Designing a nanobody against an ArsR family regulator

Our target is an ArsR family transcriptional regulator from Natronomonas: MPDETELTEGDAGEPRWDEGALDAVSSPDALFRALANRTRRRVLGYLLEREDATFEELIDILTGWVASEGVVVGPDERRQLEIRLYHHHLPLLADSGLVAYDREEMEIRLETVPDAVADLIRFSTRIEQPPESE

Our starting nanobody, numbered sequentially rather than by an antibody scheme, is: QVQLVESGGGLVQPGGSLRLSCVDSRSSFRNAINNWYRQAPGKERELVAALLLLGSTTYADSVKGRFTISRDNAKNTVYLQMRDLKPEDTAVYYCNLEPFLSREPDPWGQGTQVTVSS

Predicted starting complex, target first:
Amino acid sequence: MPDETELTEGDAGEPRWDEGALDAVSSPDALFRALANRTRRRVLGYLLEREDATFEELIDILTGWVASEGVVVGPDERRQLEIRLYHHHLPLLADSGLVAYDREEMEIRLETVPDAVADLIRFSTRIEQPPESE
Amino acid sequence: QVQLVESGGGLVQPGGSLRLSCVDSRSSFRNAINNWYRQAPGKERELVAALLLLGSTTYADSVKGRFTISRDNAKNTVYLQMRDLKPEDTAVYYCNLEPFLSREPDPWGQGTQVTVSS
């Protein structure tokens, strides 16, 4: 995998899917695969606002999210989140071209993505919110 | 070339104890998952214990409550404390370091033999 070299410094601001605009992201199918999971959508949404986070910070945010849904998160549940994030979710996000790692700091960073990709991430997180109730 | 050095194996009676050591001088040691695997004759290599990035541990069901993984960062050493050993624990034991989100598996070392017999 190439390092953090940004391949999408084009100056176009409008959302577009074409092969040139998605060179940093592996493919449109990879992007939709990345977005097809609640945990990954939360991670991407968080990173879109913060740009980076430590591995521990991501675990804390995900734990808080589960707790806000009324689920008690004990040590076993936190360990399972850690296992899934480390072994499944983060590798999938990196393979999709969406995140990179700093191994010394154990940090995850959102790659530079075209505006269309950023907009899709934002939209996907809004879909997870319940509809407005009265 | 990365070289993990396992030690501490030997012959022990059932119910006995051994402590295995794994020394790794790489700078990434502190930011890695530390694993112990074992391979019995004619069997696939299996994960026995892992020390995860945030300090949690996980164990194979067959060793839970009997084995303890730990780490000494000052000595770049990972330990596997084995208690209440049984004949089915007989195997070559390997340590493995998985640096933070590394795509490449570490090469296997020679391992250390544990033999449990009466």
């Amino acid at each position: 995998m190439p390092d953090e070299t940004e391949l999408t410094e084009g100056d176009a601001g409008e959302p577009r899917w074409d092969e040139g605009a998605l060179d940093a992201v592996s493919s449109p199918d990879a992007l939709f695969r990345a977005l097809a999971n609640r945990t990954r959508r939360r991670v991407l949404g968080y990173l879109l606002e913060r740009e980076d986070a430590t591995f521990e910070e991501l675990i804390d945010i995900l734990t808080g999210w589960v707790a806000s849904e009324g689920v008690v998160v004990g040590p076993d549940e936190r360990r399972q989140l850690e296992i899934r994030l480390y072994h499944h979710h983060l590798p999938l996000l990196a393979d999709s071209g969406l995140v990179a790692y700093d191994r010394e700091e154990m940090e995850i960073r959102l790659e530079t993505v075209p505006d269309a990709v950023a907009d899709l991430i934002r939209f996907s997180t809004r879909i997870e919110q319940p509809p407005e109730s009265e | 070339q990365v070289q993990l050095v396992e030690s501490g194996g030997g012959l022990v009676q059932p119910g006995g104890s051994l402590r295995l050591s794994c020394v790794d001088s790489r700078s990434s040691f502190r930011n890695a998952i530390n694993n112990w695997y074992r391979q019995a004759p004619g069997k696939e290599r299996e994960l026995v214990a892992a020390l995860l990035l945030l300090g949690s541990t996980t164990y194979a069901d067959s060793v839970k409550g009997r084995f303890t993984i730990s780490r000494d960062n000052a000595k770049n050493t990972v330990y596997l404390q084995m208690r209440d050993l049984k004949p089915e624990d007989t195997a070559v034991y390997y340590c493995n370091l998985e640096p933070f989100l590394s795509r490449e598996p570490d090469p296997w070392g020679q391992g250390t033999q544990v033999t449990v017999s009466s």

Every structure and outcome here comes from computing and comparing predicted complexes, not from measurement.

We begin with arginine in place of the binder's Leu53 and tryptophan in place of its Thr57, which seems to hurt predicted binding badly. Leu53 rests against the target's Phe55 and Tyr86, while Thr57 only grazes the target. The variant has no reliable pose, perhaps because a charge suits that aromatic patch poorly. The starting design remains the parent, our best so far.

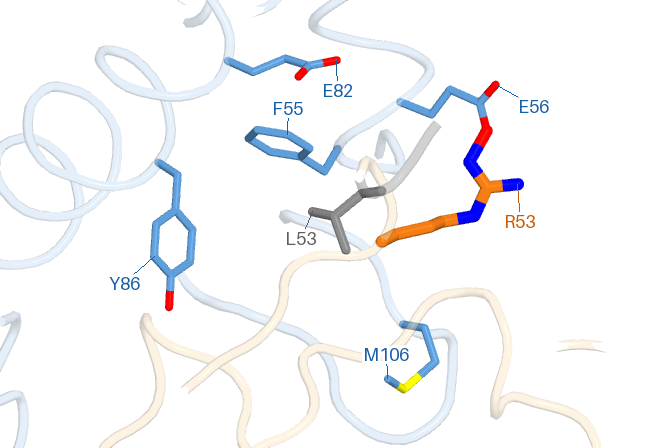
Arginine in place of Leu53, with the old side chain gray, the new one orange, and target residues including Phe55 and Tyr86 blue. The close-ups each come from a single predicted structure, whose polar contacts are dashed; a bond that most other predictions lack is treated as absent in the text.

The binder bearing glutamine in place of Ile33 and valine in place of Ser102 is predicted to stick far worse than the parent. It cannot be placed with confidence. Ser102 hardly touches the target, so the likelier cost is putting a polar group where Ile33 leans on the target's Tyr86.

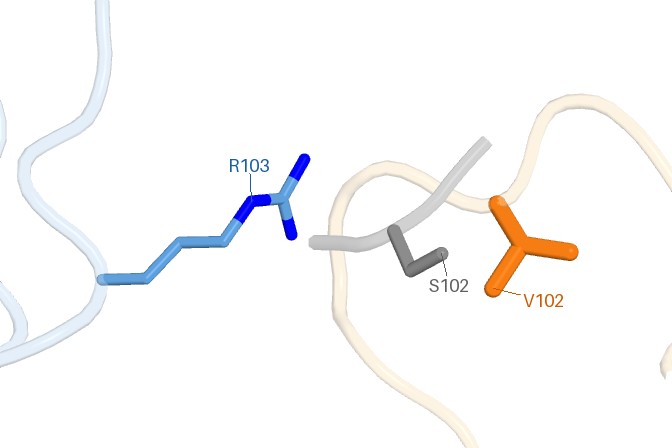
Valine in place of Ser102, laid onto the parent's pose near the target's Arg103.

With glutamine in place of Ser56 and glutamate in place of Phe100, predicted affinity falls sharply. Ser56 lies against the target's Arg79, and Phe100 nestles among its Phe55, Tyr86, Met106 and Ile108. Burying a carboxylate in those greasy surroundings would be expensive, which may be why no convincing pose emerges.

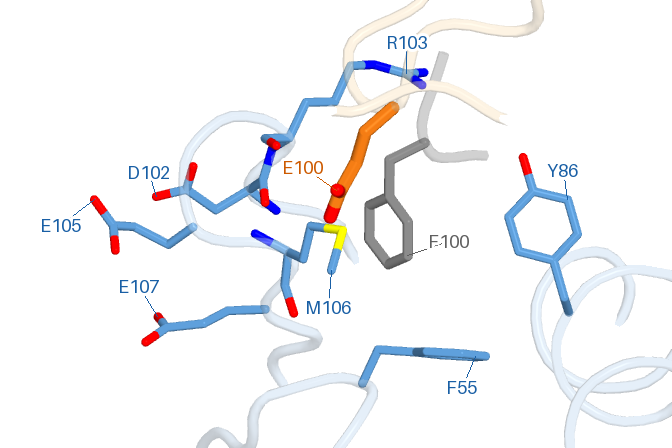
Glutamate in place of Phe100, laid onto the parent's pose among the target's Phe55, Tyr86 and Met106.

Set phenylalanine in place of Asn31 and asparagine in place of Leu54 against the parent, and the predicted advantage goes heavily to the parent. Asn31 hydrogen-bonds to the target's backbone at Arg103 and Glu104, and Leu54 covers the target's Phe55, Glu56, Ile59 and Glu82. The variant's pose is uncertain, but extra bulk at the first site or polarity at the second could be responsible.

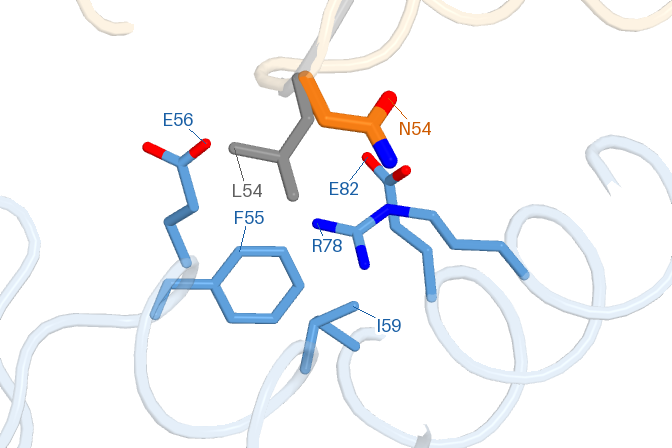
Asparagine in place of Leu54, laid onto the parent's pose near the target's Phe55 and Ile59.

What asparagine in place of Ser27 and methionine in place of Leu101 do to predicted binding is improve it. Asn27 makes no lasting contact. Met101 keeps leucine's contacts with the target's Leu90, Tyr101 and Arg103, but gives up Tyr86 and Pro91. Meanwhile, the binder's Glu98 gains a hydrogen bond to the target's His87, and Phe100 reaches Leu90. Flexible methionine may let this loop, CDR3, settle better. Both mutations go into the new parent.

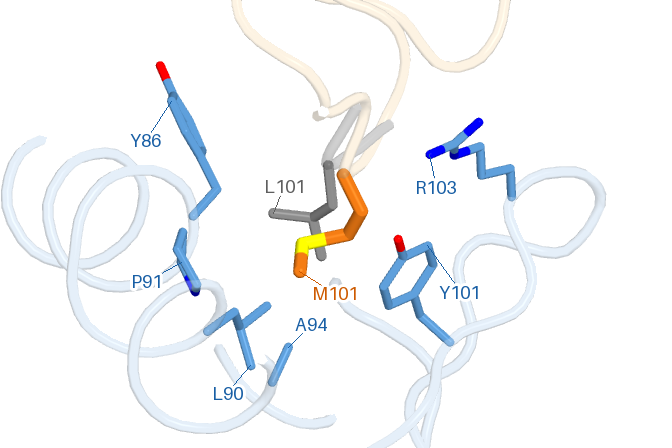
Methionine in place of Leu101, beside the target's Leu90, Pro91 and Tyr101.

Now look at arginine in place of Thr57 and tyrosine in place of Phe100. The prediction is much weaker binding. Position 57 still only brushes the target's Arg79. Tyr100 gains a hydrogen bond to the target's Glu107 backbone but loses Leu90 and Ile108, and the Glu98 bond to His87 disappears. Accommodating the hydroxyl may pull the ring from its hydrophobic seat.

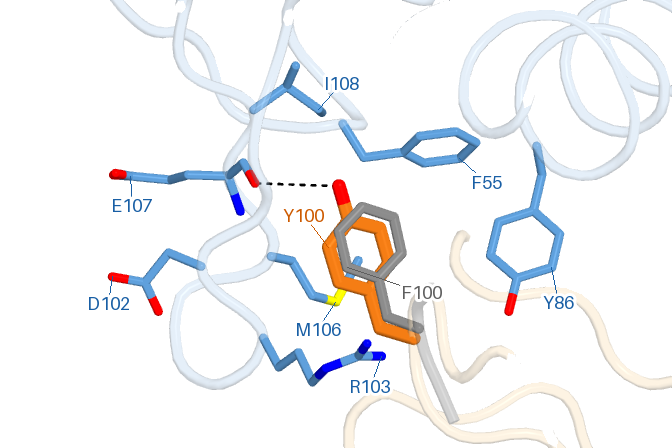
Tyrosine in place of Phe100, with the target's Phe55, Glu107 and Ile108.

Phenylalanine in place of Met101, with tyrosine in place of the binder's Arg103, seems to hurt modelled binding severely. No dependable pose remains. A rigid ring may not fit where methionine meets the target's Leu90 and Tyr101, and tyrosine cannot reproduce the arginine's salt bridge to the target's Asp95.

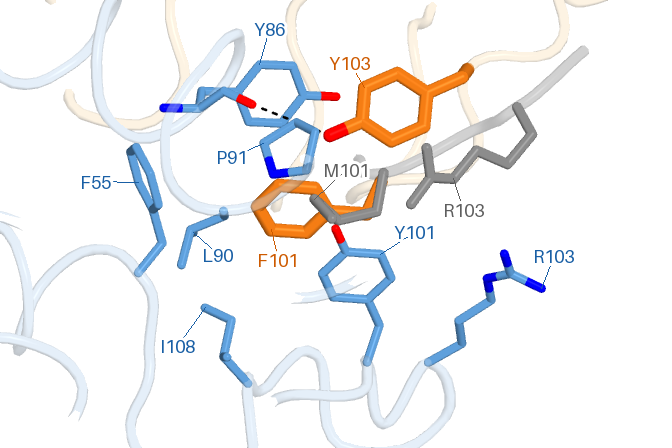
Phenylalanine in place of Met101 and tyrosine in place of the binder's Arg103, with the target's Tyr86, Leu90 and Tyr101.

The binder bearing glycine in place of Asn31 and isoleucine in place of Leu52 is expected to hold on far less well than the parent. Without a trustworthy pose, we reason from the old contacts. Glycine leaves no side chain to meet the target's Met106, and isoleucine's earlier branching may spoil leucine's fit against the target's Arg79 and Ile83.

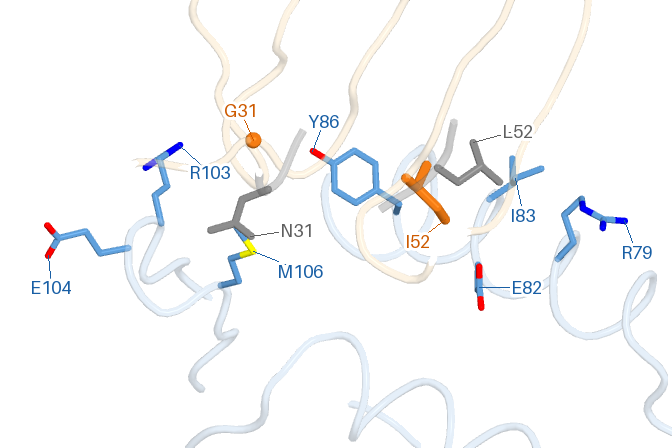
Isoleucine in place of Leu52 and glycine in place of Asn31, with the target's Arg79, Ile83 and Met106.

With tyrosine in place of Asn31 and histidine in place of Leu54, computed affinity drops steeply, and the pose is again unresolved. As in the earlier pairing at these positions, a ring may crowd the target's loop around Glu104, while a more polar residue may cover its Phe55 and Ile59 poorly.

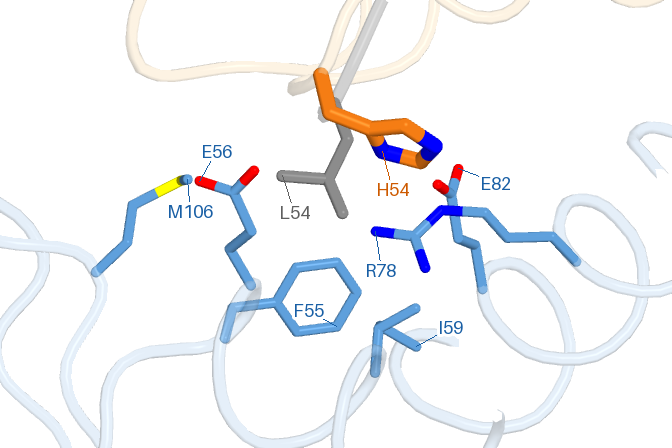
Histidine in place of Leu54, laid onto the parent's pose near the target's Phe55, Ile59 and Glu82.

Compare tyrosine in place of Ile33 and serine in place of Leu54 with the parent, and predicted binding strongly favors the parent. No clear pose is found. Serine is probably too small and polar to replace leucine on the target's Phe55 and Ile59, though tyrosine could also crowd the target's Tyr86.

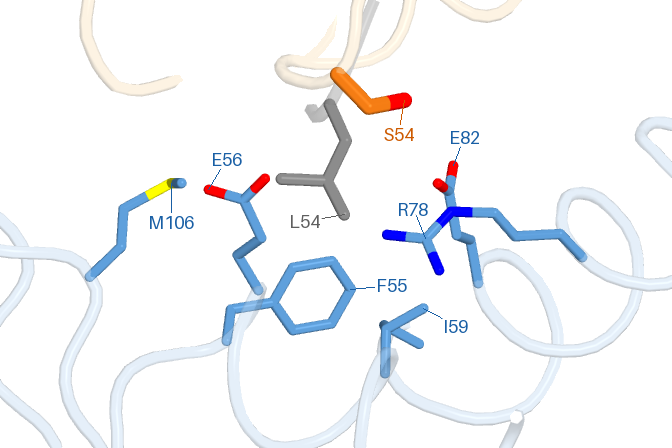
Serine in place of Leu54, laid onto the parent's pose near the target's Phe55, Glu56 and Ile59.

What serine in place of Ala32 and valine in place of Leu53 do to modelled binding is strengthen it. Val53 keeps the target's Phe55 and Tyr86 and adds Met106, while Ser32 just skims Tyr86. The backbones of the binder's Ile33 and Phe100 now hydrogen-bond to Tyr86, although Phe100 loses its bond to the target's Arg103. The shorter valine may let the loops close around that tyrosine. This variant becomes the parent.

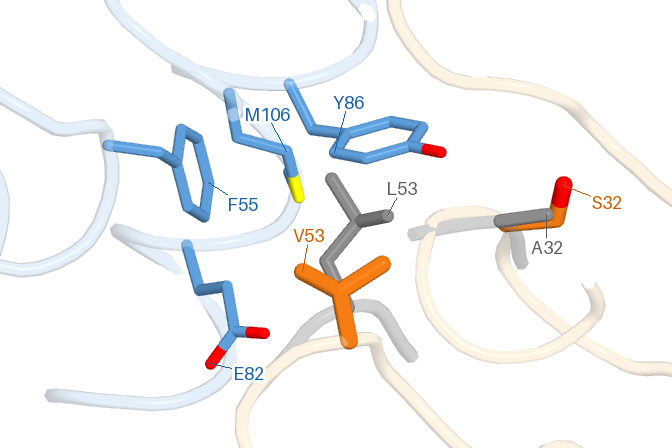
Valine in place of Leu53 and serine in place of Ala32, with the target's Phe55, Tyr86 and Met106.

Take alanine in place of Leu52 and glycine in place of Ser56. The predicted call is reduced binding. Leu52 spans the target's Arg79, Glu82 and Ile83, whereas alanine scarcely reaches Glu82. Position 56 makes only glancing contact either way, so lost leucine packing is the simpler explanation.

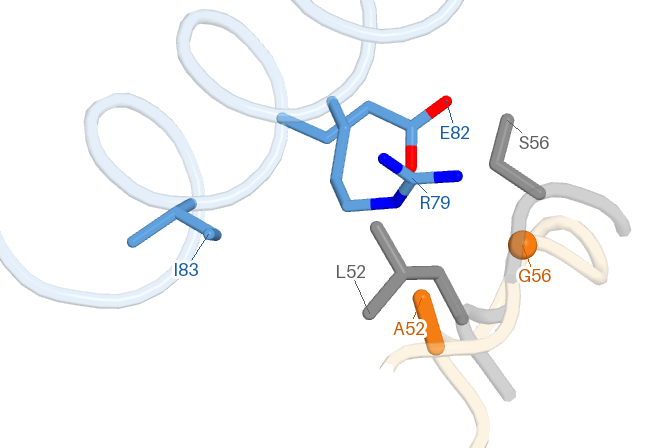
Alanine in place of Leu52 and glycine in place of Ser56, with the target's Arg79, Glu82 and Ile83.

Phenylalanine in place of Asn31, with glutamate in place of Ile33, seems to hurt predicted binding. The binder adopts a different pose, in which Phe31 has no steady partner. Where Ile33 met the target's Tyr86 and His87, Glu33 instead hydrogen-bonds to its Asn37 and His88 and forms a salt bridge with its Arg40. These new polar contacts apparently do not repay what is lost.

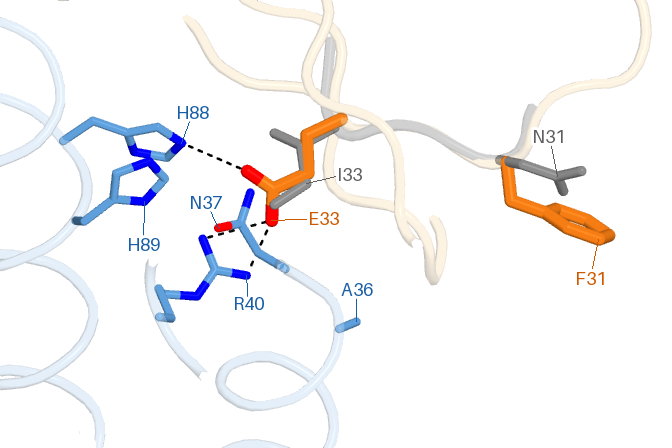
Glutamate in place of Ile33 and phenylalanine in place of Asn31, with the parent laid onto the new pose near the target's Asn37, Arg40 and His88.

The binder bearing leucine in place of Val53 and aspartate in place of Glu98 is predicted to stick worse than the parent. Restoring leucine loses the target's Met106. Aspartate, one carbon shorter than glutamate, bonds to the target's Tyr86 but no longer reaches His87. The backbone bonds from Ile33 and Phe100 to Tyr86 also go, although others form. Either mutation could carry the cost.

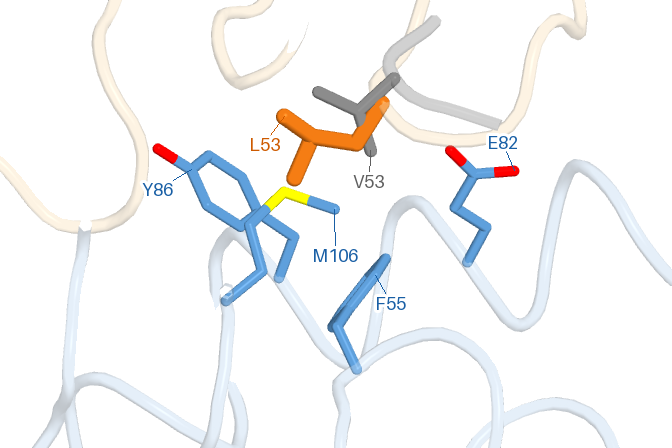
Leucine in place of Val53, with the target's Phe55, Glu82, Tyr86 and Met106.

With asparagine in place of Ser56 and leucine in place of Phe100, expected affinity plunges, and no pose is credible. Ser56 is peripheral, whereas Phe100 touches the target's Phe55, Tyr86, Leu90, Met106 and Ile108. Leucine is hydrophobic too, so this pocket may need the breadth and flatness of a ring.

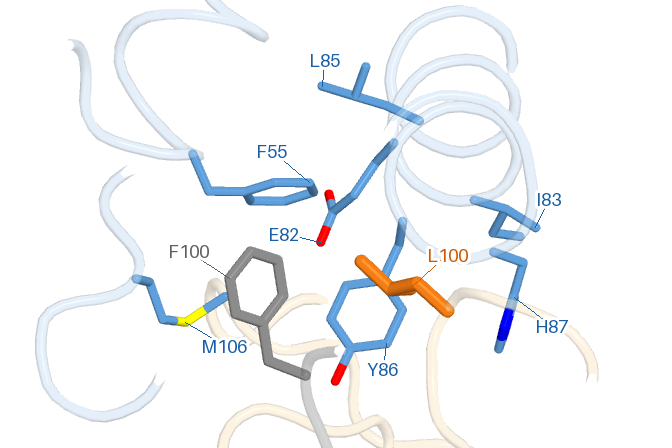
Leucine in place of Phe100, laid onto the parent's pose near the target's Phe55, Tyr86 and Met106.

Weigh valine in place of Phe29 and threonine in place of Asn31 against the parent, and the predicted advantage goes to the variant. Thr31 stays against the target's Met106 but gives up asparagine's hydrogen bonds. Instead, the binder's Arg30 bonds to the target's Glu104 backbone, and the Phe100 backbone regains the target's Arg103. This suggests that the CDR1 loop resettles, though position 29 has no steady contact to explain its part. We keep both mutations.

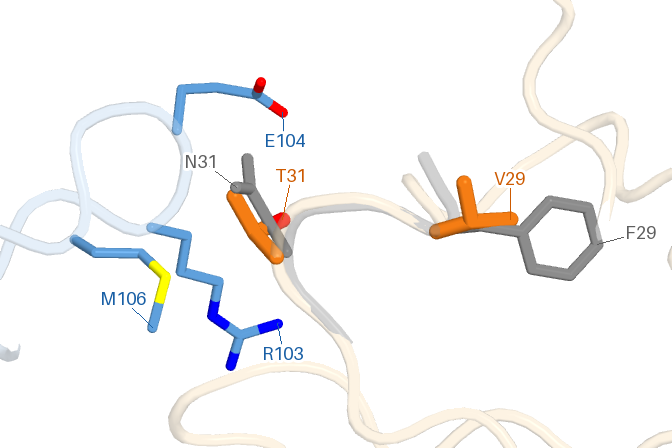
Threonine in place of Asn31 and valine in place of Phe29, with the target's Arg103, Glu104 and Met106.

That variant is the best overall, predicted to bind far better than the start and with a confidently modelled interface. It carries Asn27, Val29, Thr31, Ser32, Val53 and Met101: QVQLVESGGGLVQPGGSLRLSCVDSRNSVRTSINNWYRQAPGKERELVAALLVLGSTTYADSVKGRFTISRDNAKNTVYLQMRDLKPEDTAVYYCNLEPFMSREPDPWGQGTQVTVSS

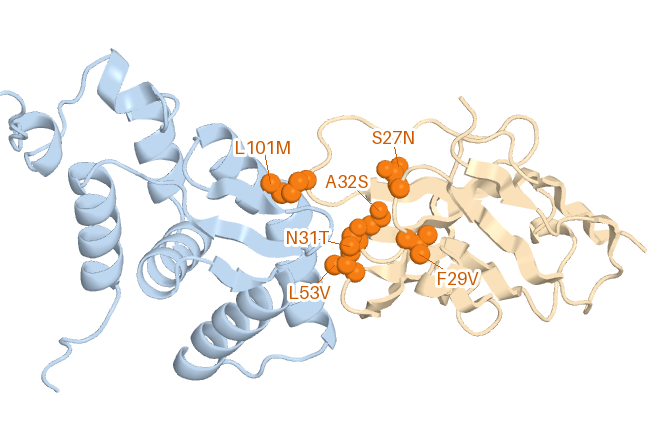
The final complex, with the target pale blue, the binder pale orange, and side chains that differ from the start as orange spheres.

So what does this target want? The mutations come in pairs, so each preference is an inference. The predictions favor a hydrophobic core, with a plain phenyl ring at binder position 100 among the target's Phe55, Tyr86, Leu90, Met106 and Ile108, and a flexible methionine beside it at 101. In CDR2 they favor a compact valine at 53, flanked by leucines that cover the target's Ile83 on one side and its Phe55 and Ile59 on the other.

Around that core, they favor isoleucine at 33 and glutamate at 98 to engage the target's Tyr86 and His87, and a modest side chain such as threonine at 31 against its Met106. They argue against charge at 33, 53 or 100, polar residues at 54, rings or glycine at 31, trimming Leu52, and even conservative replacements for Phe100.